The target was a Jatrophihabitans protein of the polyketide cyclase / dehydrase and lipid transport family, with the sequence: MVHLHHDGIAEAPVAVAFAYIDDPAHVPTWMFGVERFEVRDPATPRGLGAVFDATFHVKPVKLASRVEITQWEQDRLIALTSIKGFSNSSVWRFEPDGPDRTKISVEFSYDLPGGIAGKALGRAVEPVVAMSVRHSDAALRKHIAEHHRAQRG

The starting design was an 86-residue minibinder: SEKEKEEKKENKKEFKKFLKENPKDTKKFEKLYEKLEKKDDEDSEEAKKDVKEFLKFLKKLSPETVLTLAIYILMKNNPDALNFDD

Backbone model:
């Protein structure tokens, strides 16, 4: 199990930042490598128990994962856990940093097989994945800020 | 579904291409990985030496190559990680 943690500040109120991340249509625009993030059951498109089919493009190949929202708290928390395909999970936390700024924290986890070999490979992969997480965070913060400004216009 | 079958076929093609373009690195990766995979005691002197050798080798590779090799291992151990049916 490889674990990564990242914090960043978005220039938007917590309700705006949360709504942006909570909207599955935005996910491919900011989450590194994600080409598709589709609602599986239109009757439950968001919130606790919502299920999505995701495709991650990690050159030169694609990974597939089905993820479920396992925790959902308005303006505070979204947790996703894979239920099929590539094994991964994430927890997104939102904390106001004043009225117009939000601290967004993410914990991302995934599995590599192979016991001792898998642990060693995970150590080597971790810096690369961490860089991708930082890149995604920068894109996310930019998109949230732009979205917020467009709403105020 | 037809789209899932097409993606699985494309993944196999891309791995074959990667292996062709990186034969020495792939061969060494598999050798070192299998050597570690056989070990049960990570605290042994031999296991620690083999981990160190593996990590030293991986540090010489590009980030993209390391990620591709990791996904290669995922595919071999769990083909559903690349594609799955309902």
């Amino acid at each position: 199990m490889v674990h990564l943690h990242h914090d960043g500040i978005a220039e938007a109120p917590v309700a705006v930042a949360f709504a942006y991340i909570d909207d599955p249509a935005h996910v491919p625009t900011w989450m590194f490598g994600v080409e598709r993030f589709e609602v599986r059951d239109p009757a439950t498109p968001r919130g606790l128990g919502a299920v999505f089919d995701a495709t991650f493009h990690v050159k030169p190949v694609k990974l597939a994962s089905r993820v479920e929202i396992t925790q959902w708290e308005q303006d505070r928390l979204i947790a996703l856990t894979s239920i099929k395909g590539f094994s991964n999970s994430s927890v997104w936390r939102f904390e106001p940093d004043g009225p117009d700024r939000t601290k967004i924290s993410v914990e991302f986890s995934y599995d590599l097989p192979g016991g001792i070999a898998g642990k060693a490979l995970g150590r080597a992969v971790e810096p690369v994945v961490a860089m991708s997480v930082r890149h995604s965070d920068a894109a996310l913060r930019k998109h949230i800020a732009e979205h917020h400004r467009a709403q105020r216009g | 579904s037809e789209k899932e079958k097409e993606e699985k076929k494309e993944n196999k093609k891309e791995f074959k291409k990667f292996l062709k373009e990186n034969p020495k690195d792939t061969k060494k990766f598999e050798k070192l990985y299998e050597k570690l995979e056989k070990k049960d005691d990570e605290d042994s002197e031999e296991a620690k030496k083999d981990v160190k050798e593996f990590l030293k080798f991986l540090k010489k590779l590009s980030p993209e190559t390391v990620l591709t090799l990791a996904i290669y291992i995922l595919m071999k151990n769990n083909p559903d990680a690349l594609n799955f049916d309902d």

The site on the target comprised a largely nonpolar helical stretch from Ile116 to Val128, the loop preceding it, and strand and loop residues around Val58 to Arg66 and Lys84 to Phe86. The binder met it with four helices and a C-terminal tail. All structures and binding outcomes described here were computed rather than measured.

The first variant changed binder leucine 36 to phenylalanine, glutamate 37 to tyrosine, threonine 68 to arginine and phenylalanine 84 to tyrosine, and was predicted to be a far worse binder. Although Tyr84 gained hydrogen bonds to target Asp53 and Arg66, Arg68 lost the threonine's bond to the backbone of target Lys59. A long cation may have suited that spot poorly, but its effect was not isolated.

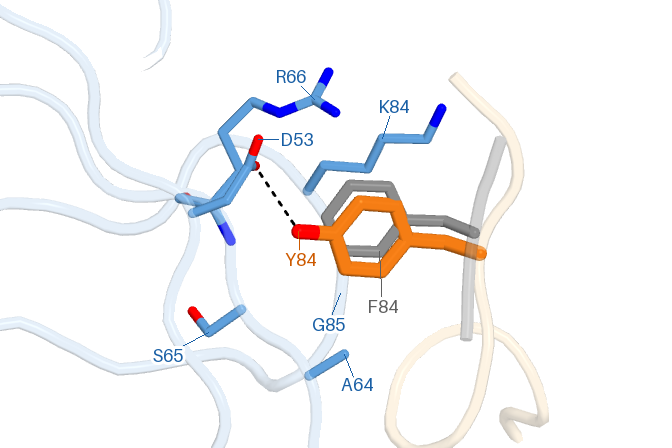
Phenylalanine 84 to tyrosine near target Asp53, Arg66 and Lys84, with the old side chain gray, the new one orange and target residues blue. Only one of the repeated predictions is pictured each time, with dashes for its possible hydrogen bonds; only those that persist from model to model count as bonds in the text.

The computed effect of changing phenylalanine 15 to isoleucine, phenylalanine 29 to methionine and leucine 55 to methionine was essentially null. Ile15 and Met29 still touched target Val61 and Leu121, respectively, while Met55 reached beyond target Ala120 to Arg123 and Ala124. These positions appeared to tolerate other nonpolar side chains.

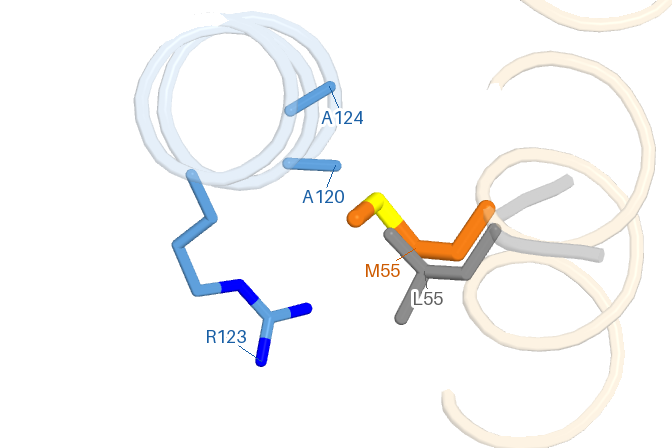
Leucine 55 to methionine, with target Ala120, Arg123 and Ala124.

With glutamate 7 to leucine, isoleucine 73 to tyrosine, aspartate 85 to glutamate and aspartate 86 to lysine, the modelled complex was about as tight as the starting one. Binder position 7 gave up its salt bridge to target Arg36, and position 86 those to target Arg40 and Arg66. These ion pairs may have contributed little, as is common where water competes for the charges.

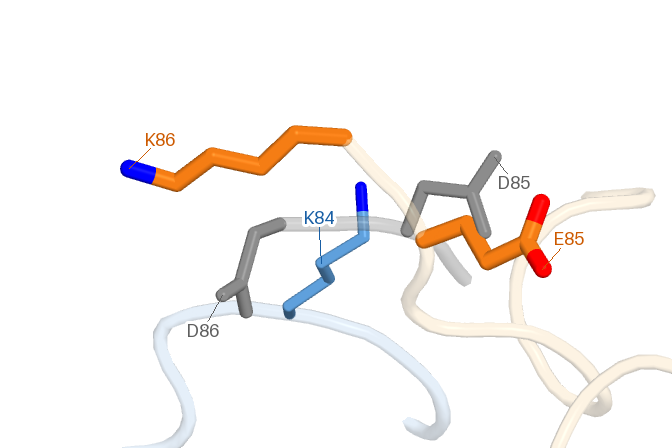
Aspartate 86 to lysine and aspartate 85 to glutamate near target Lys84, with the old binder superposed on the new pose.

According to the structural model, asparagine 11 to threonine with leucine 55 to lysine left binding much as it was. Thr11 stayed against target Val61 but lacked the asparagine's hydrogen bond to the target Lys62 backbone, and Lys55 made no lasting contact. Neither original interaction seemed essential.

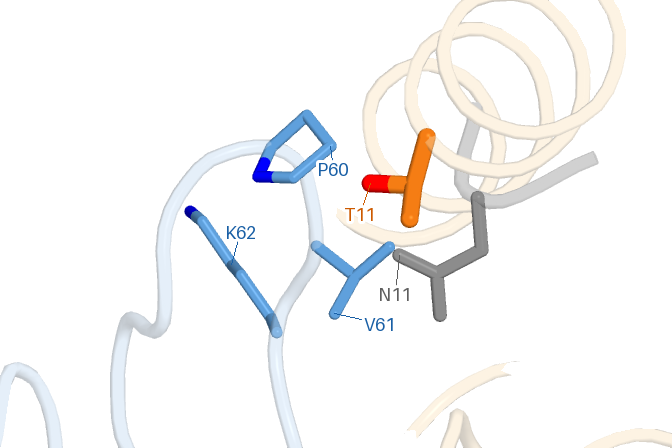
Asparagine 11 to threonine, with target Pro60, Val61 and Lys62.

Glutamate 64 to asparagine with valine 66 to isoleucine amounted to a predicted upgrade in binding. Where the glutamate had only grazed target Lys59, Asn64 hydrogen-bonded to its backbone, and the slightly larger Ile66 covered target Val125 as well as Ala124. Either could have been responsible, and both were carried forward in the best design so far.

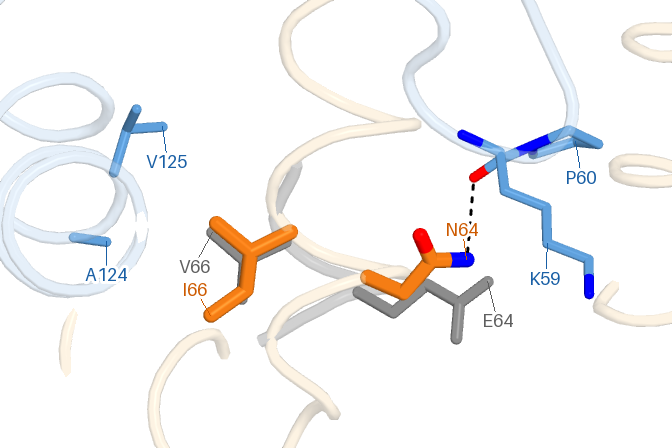
Valine 66 to isoleucine and glutamate 64 to asparagine, with target Lys59, Pro60, Ala124 and Val125.

On that background, leucine 67 to phenylalanine, isoleucine 73 to tyrosine, leucine 82 to glutamate and phenylalanine 84 to arginine gave a worse predicted binder. Phe67 additionally reached target Val129, but Tyr73 and Glu82 had no stable partners. Arg84 largely abandoned the surface that the phenylalanine had covered, including target Ala64 to Arg66. Placing a cation where a ring had lain against target Arg66 and Lys84 plausibly contributed.

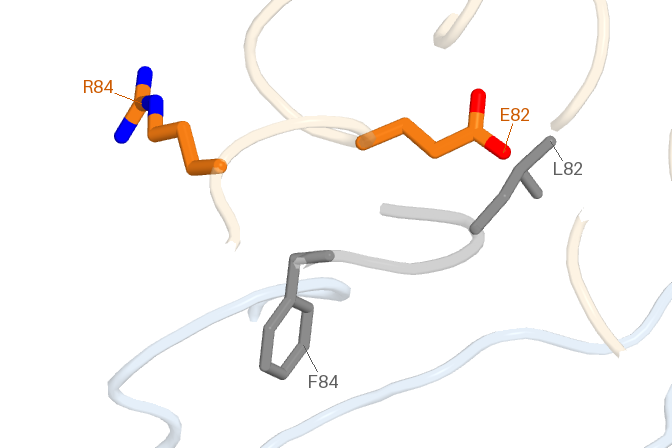
Phenylalanine 84 to arginine and leucine 82 to glutamate, with the old binder superposed on the new pose and no target residue near enough to draw.

The next variant combined asparagine 11 to serine, leucine 36 to valine, lysine 39 to leucine and aspartate 40 to asparagine, and its computed effect was unfavorable. Ser11 lost the bond to target Lys62, Val36 touched target Ile116 and Ala117, and the two loop residues remained peripheral. Since the Lys62 bond had earlier seemed dispensable, losses elsewhere, such as the bond from binder Asn64 to target Lys59, may have mattered more.

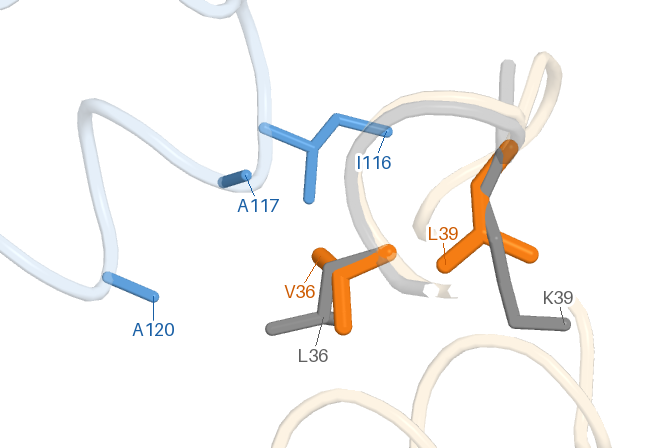
Leucine 36 to valine and lysine 39 to leucine, with target Ile116, Ala117 and Ala120.

The complex bearing valine 51 to tryptophan and proline 63 to methionine was expected to be looser than that of the best design so far. Trp51 spread from target Ala120 onto Ile116 and Arg123, and Met63 retained the contact with target Val128. However, binder Leu55 parted from target Arg123 and binder Asn64 lost its backbone bond, suggesting that the larger residues disturbed their neighbors.

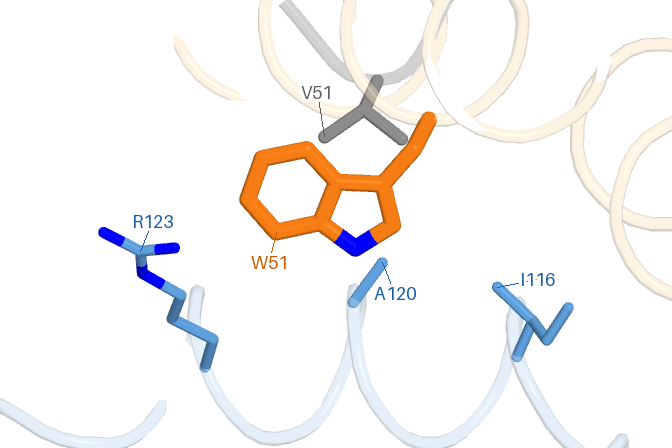
Valine 51 to tryptophan, with target Ile116, Ala120 and Arg123.

In the model, phenylalanine 29 to tryptophan, leucine 58 to isoleucine and leucine 82 to asparagine decreased binding. Trp29 remained on target Leu121, but binder Ile58 and Phe54 both lost touch with it. New hydrogen bonds from Asn82 to the target backbone at Lys62 and Ala64 apparently did not compensate for poorer nonpolar packing.

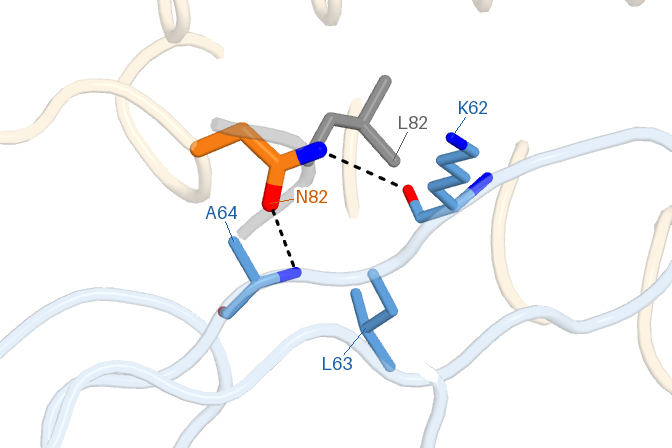
Leucine 82 to asparagine, with target Lys62, Leu63 and Ala64.

Glutamate 37 to lysine, valine 51 to aspartate and threonine 68 to isoleucine together represented a predicted upgrade. Lys37 settled against target Gly114, and Asp51 exchanged contact with target Ala120 for a salt bridge to Arg123. Ile68 traded the bond to target Lys59 for nonpolar contact with Val58 and Val61. Both exchanges seemed to match the local chemistry better than the earlier tryptophan and arginine, though no edit was tested alone. This variant became the best design so far.

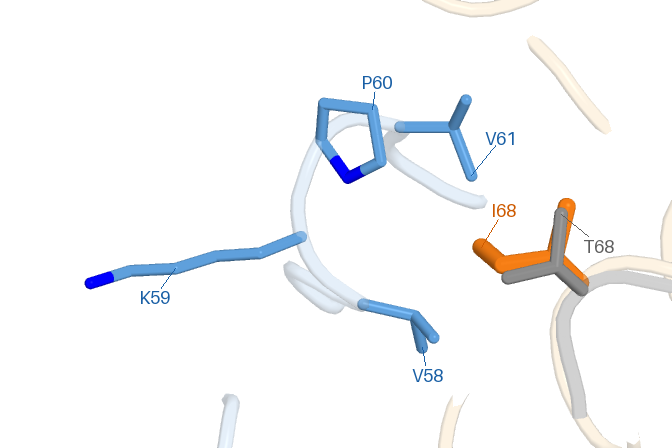
Threonine 68 to isoleucine, with target Val58, Lys59, Pro60 and Val61.

Lysine 37 to histidine with leucine 67 to phenylalanine yielded a far worse binder by prediction. His37 added a hydrogen bond to the target Gly114 backbone and Phe67 added contact with target Val125, yet binder Leu58 and Pro63 came away from target Ala124 and Val128. The ring may have been too bulky to let the surrounding helices sit closely.

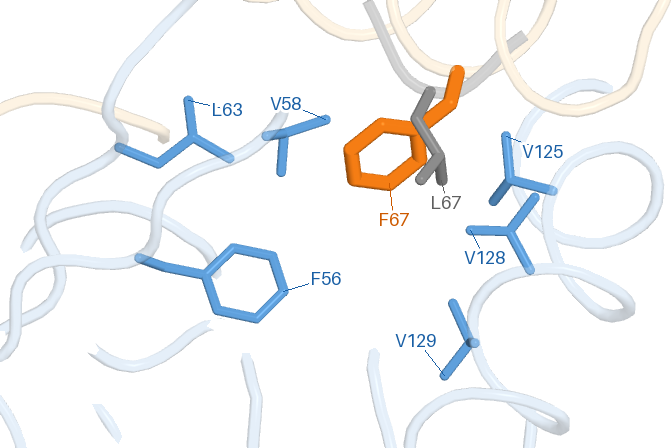
Leucine 67 to phenylalanine among target Phe56, Val58, Val125 and Val128.

For asparagine 11 to tyrosine with isoleucine 71 to phenylalanine, the computed effect was strongly unfavorable. Tyr11 engaged target Pro60 to Lys62 extensively, while Phe71 shifted from target Val58 toward Val61 and Lys62. Binder Ile68 also left target Val58, and binder Asn64 lost its hydrogen bond. Two rings may have crowded this short segment.

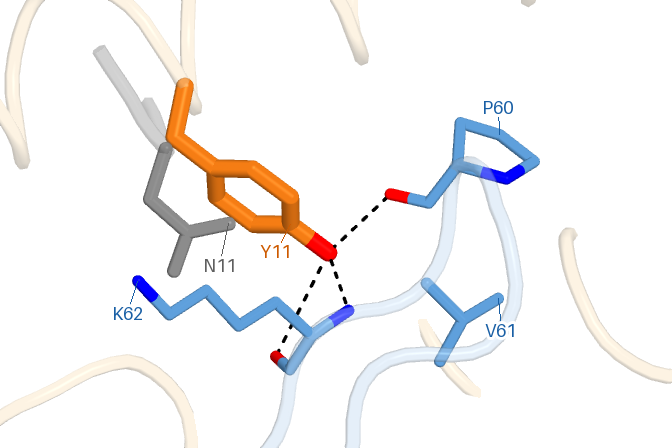
Asparagine 11 to tyrosine, with target Pro60, Val61 and Lys62.

With lysine 37 to glutamine and lysine 39 to isoleucine, the complex was predicted to be about as tight as with the best design so far. Gln37 hydrogen-bonded to the target backbone at Gly114, Ile116 and Ala117, and Ile39 leaned on target Ile116. These gains were perhaps offset by the loss of bonds from binder Tyr33 and Asn78 to target Pro113 and Gly85.

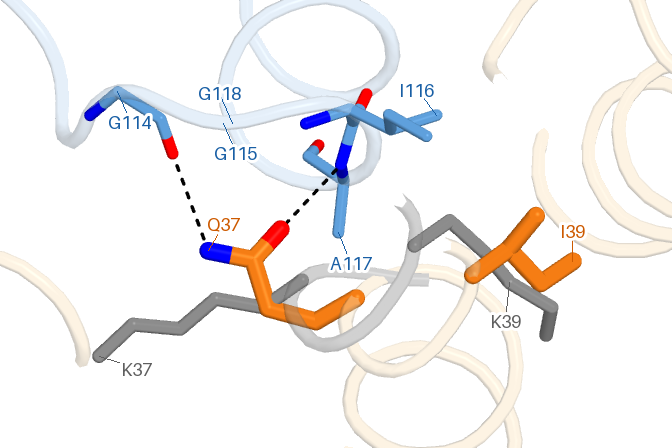
Lysine 37 to glutamine and lysine 39 to isoleucine, with target Gly114 through Gly118.

According to the model, leucine 67 to tryptophan with alanine 70 to lysine greatly decreased binding. The leucine had rested against target Val58 and Val128, and the alanine against target Leu121. The variant could not be placed reliably, so no new contacts were available to explain the result, but bulk and charge were probably ill suited to this nonpolar patch.

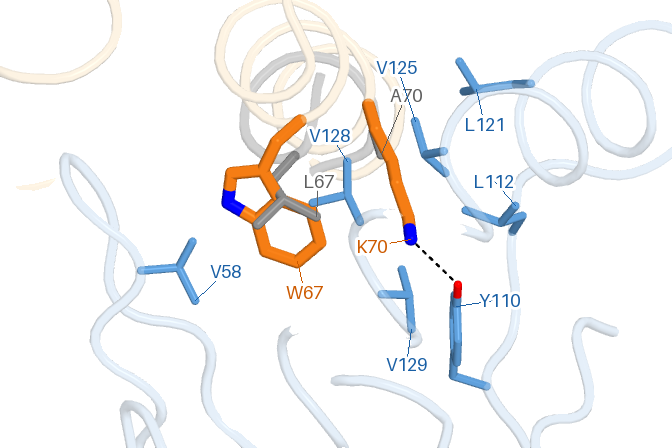
Leucine 67 to tryptophan and alanine 70 to lysine, with target Val58, Leu112, Leu121 and Val128.

Glutamate 14 to leucine, leucine 74 to methionine, alanine 81 to valine and asparagine 83 to glycine made for a predicted upgrade. Val81 kept the backbone pairing with target Ala64 and added contact with Gly85, while Met74 retained target Phe86 and Leu112. Leu14 and Gly83 only brushed the target. Binder Asp80 and Phe84 newly touched target Lys84 and Asp53, so the tail may have seated better. All four edits were kept.

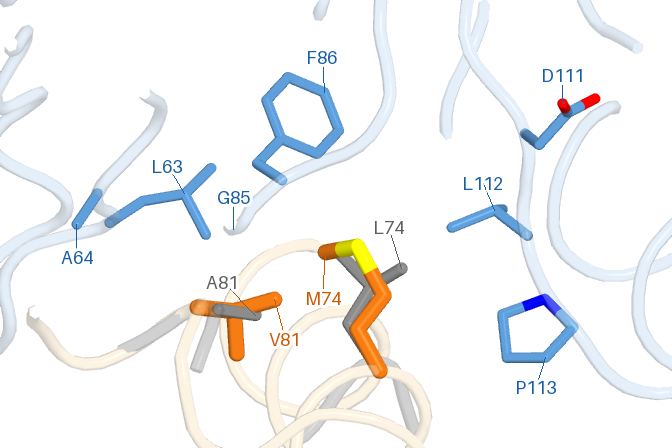
Leucine 74 to methionine and alanine 81 to valine, with target Ala64, Gly85, Phe86 and Leu112.

Glutamate 4 to tyrosine, glutamate 7 to arginine and isoleucine 73 to leucine produced a worse predicted binder. Tyr4 replaced a like-charge approach to target Asp53 with direct contact, and Leu73 stayed on target Pro113. Arg7 lost the salt bridge to target Arg36, a loss tolerated earlier with leucine. The added positive charge, or the separation of binder Glu42 from target Ile116 and Lys119, may therefore have been the cost.

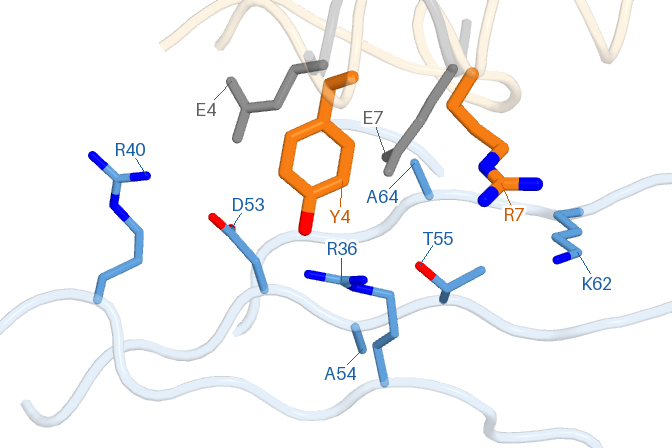
Glutamate 4 to tyrosine and glutamate 7 to arginine, with target Arg36, Asp53 and Lys62.

The best design overall carried Leu14, Lys37, Asp51, Asn64, Ile66, Ile68, Met74, Val81 and Gly83. It had a confidently modelled interface and was predicted to bind far better than the start. Its sequence was: SEKEKEEKKENKKLFKKFLKENPKDTKKFEKLYEKLKKKDDEDSEEAKKDDKEFLKFLKKLSPNTILILAIYIMMKNNPDVLGFDD

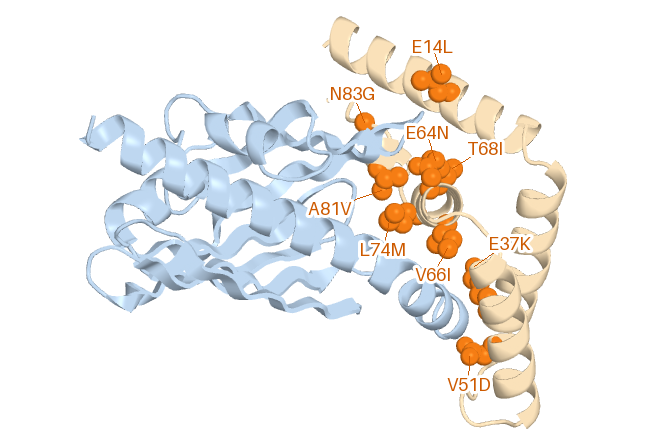
The final complex, with the target pale blue, the binder pale orange and side chains that differ from the start as orange spheres.

Because edits always came in groups, preferences at single positions remained inferences. The predictions favored an interface carried by the binder's fourth helix, with small or medium nonpolar side chains at 66, 67, 68, 70, 71 and 74 facing target Val58, Leu63, Phe86, Leu112 and Leu121 to Val128, supported by binder Phe54 and Leu58. Around this core, they favored asparagine at 64 for the target Lys59 backbone, an acid at 51 opposite target Arg123, and a tail with valine at 81 and phenylalanine at 84. They disfavored aromatic residues at binder positions 67 and 71, positive charge at 68, 70 and 84, and new contacts gained at the expense of the existing nonpolar fit.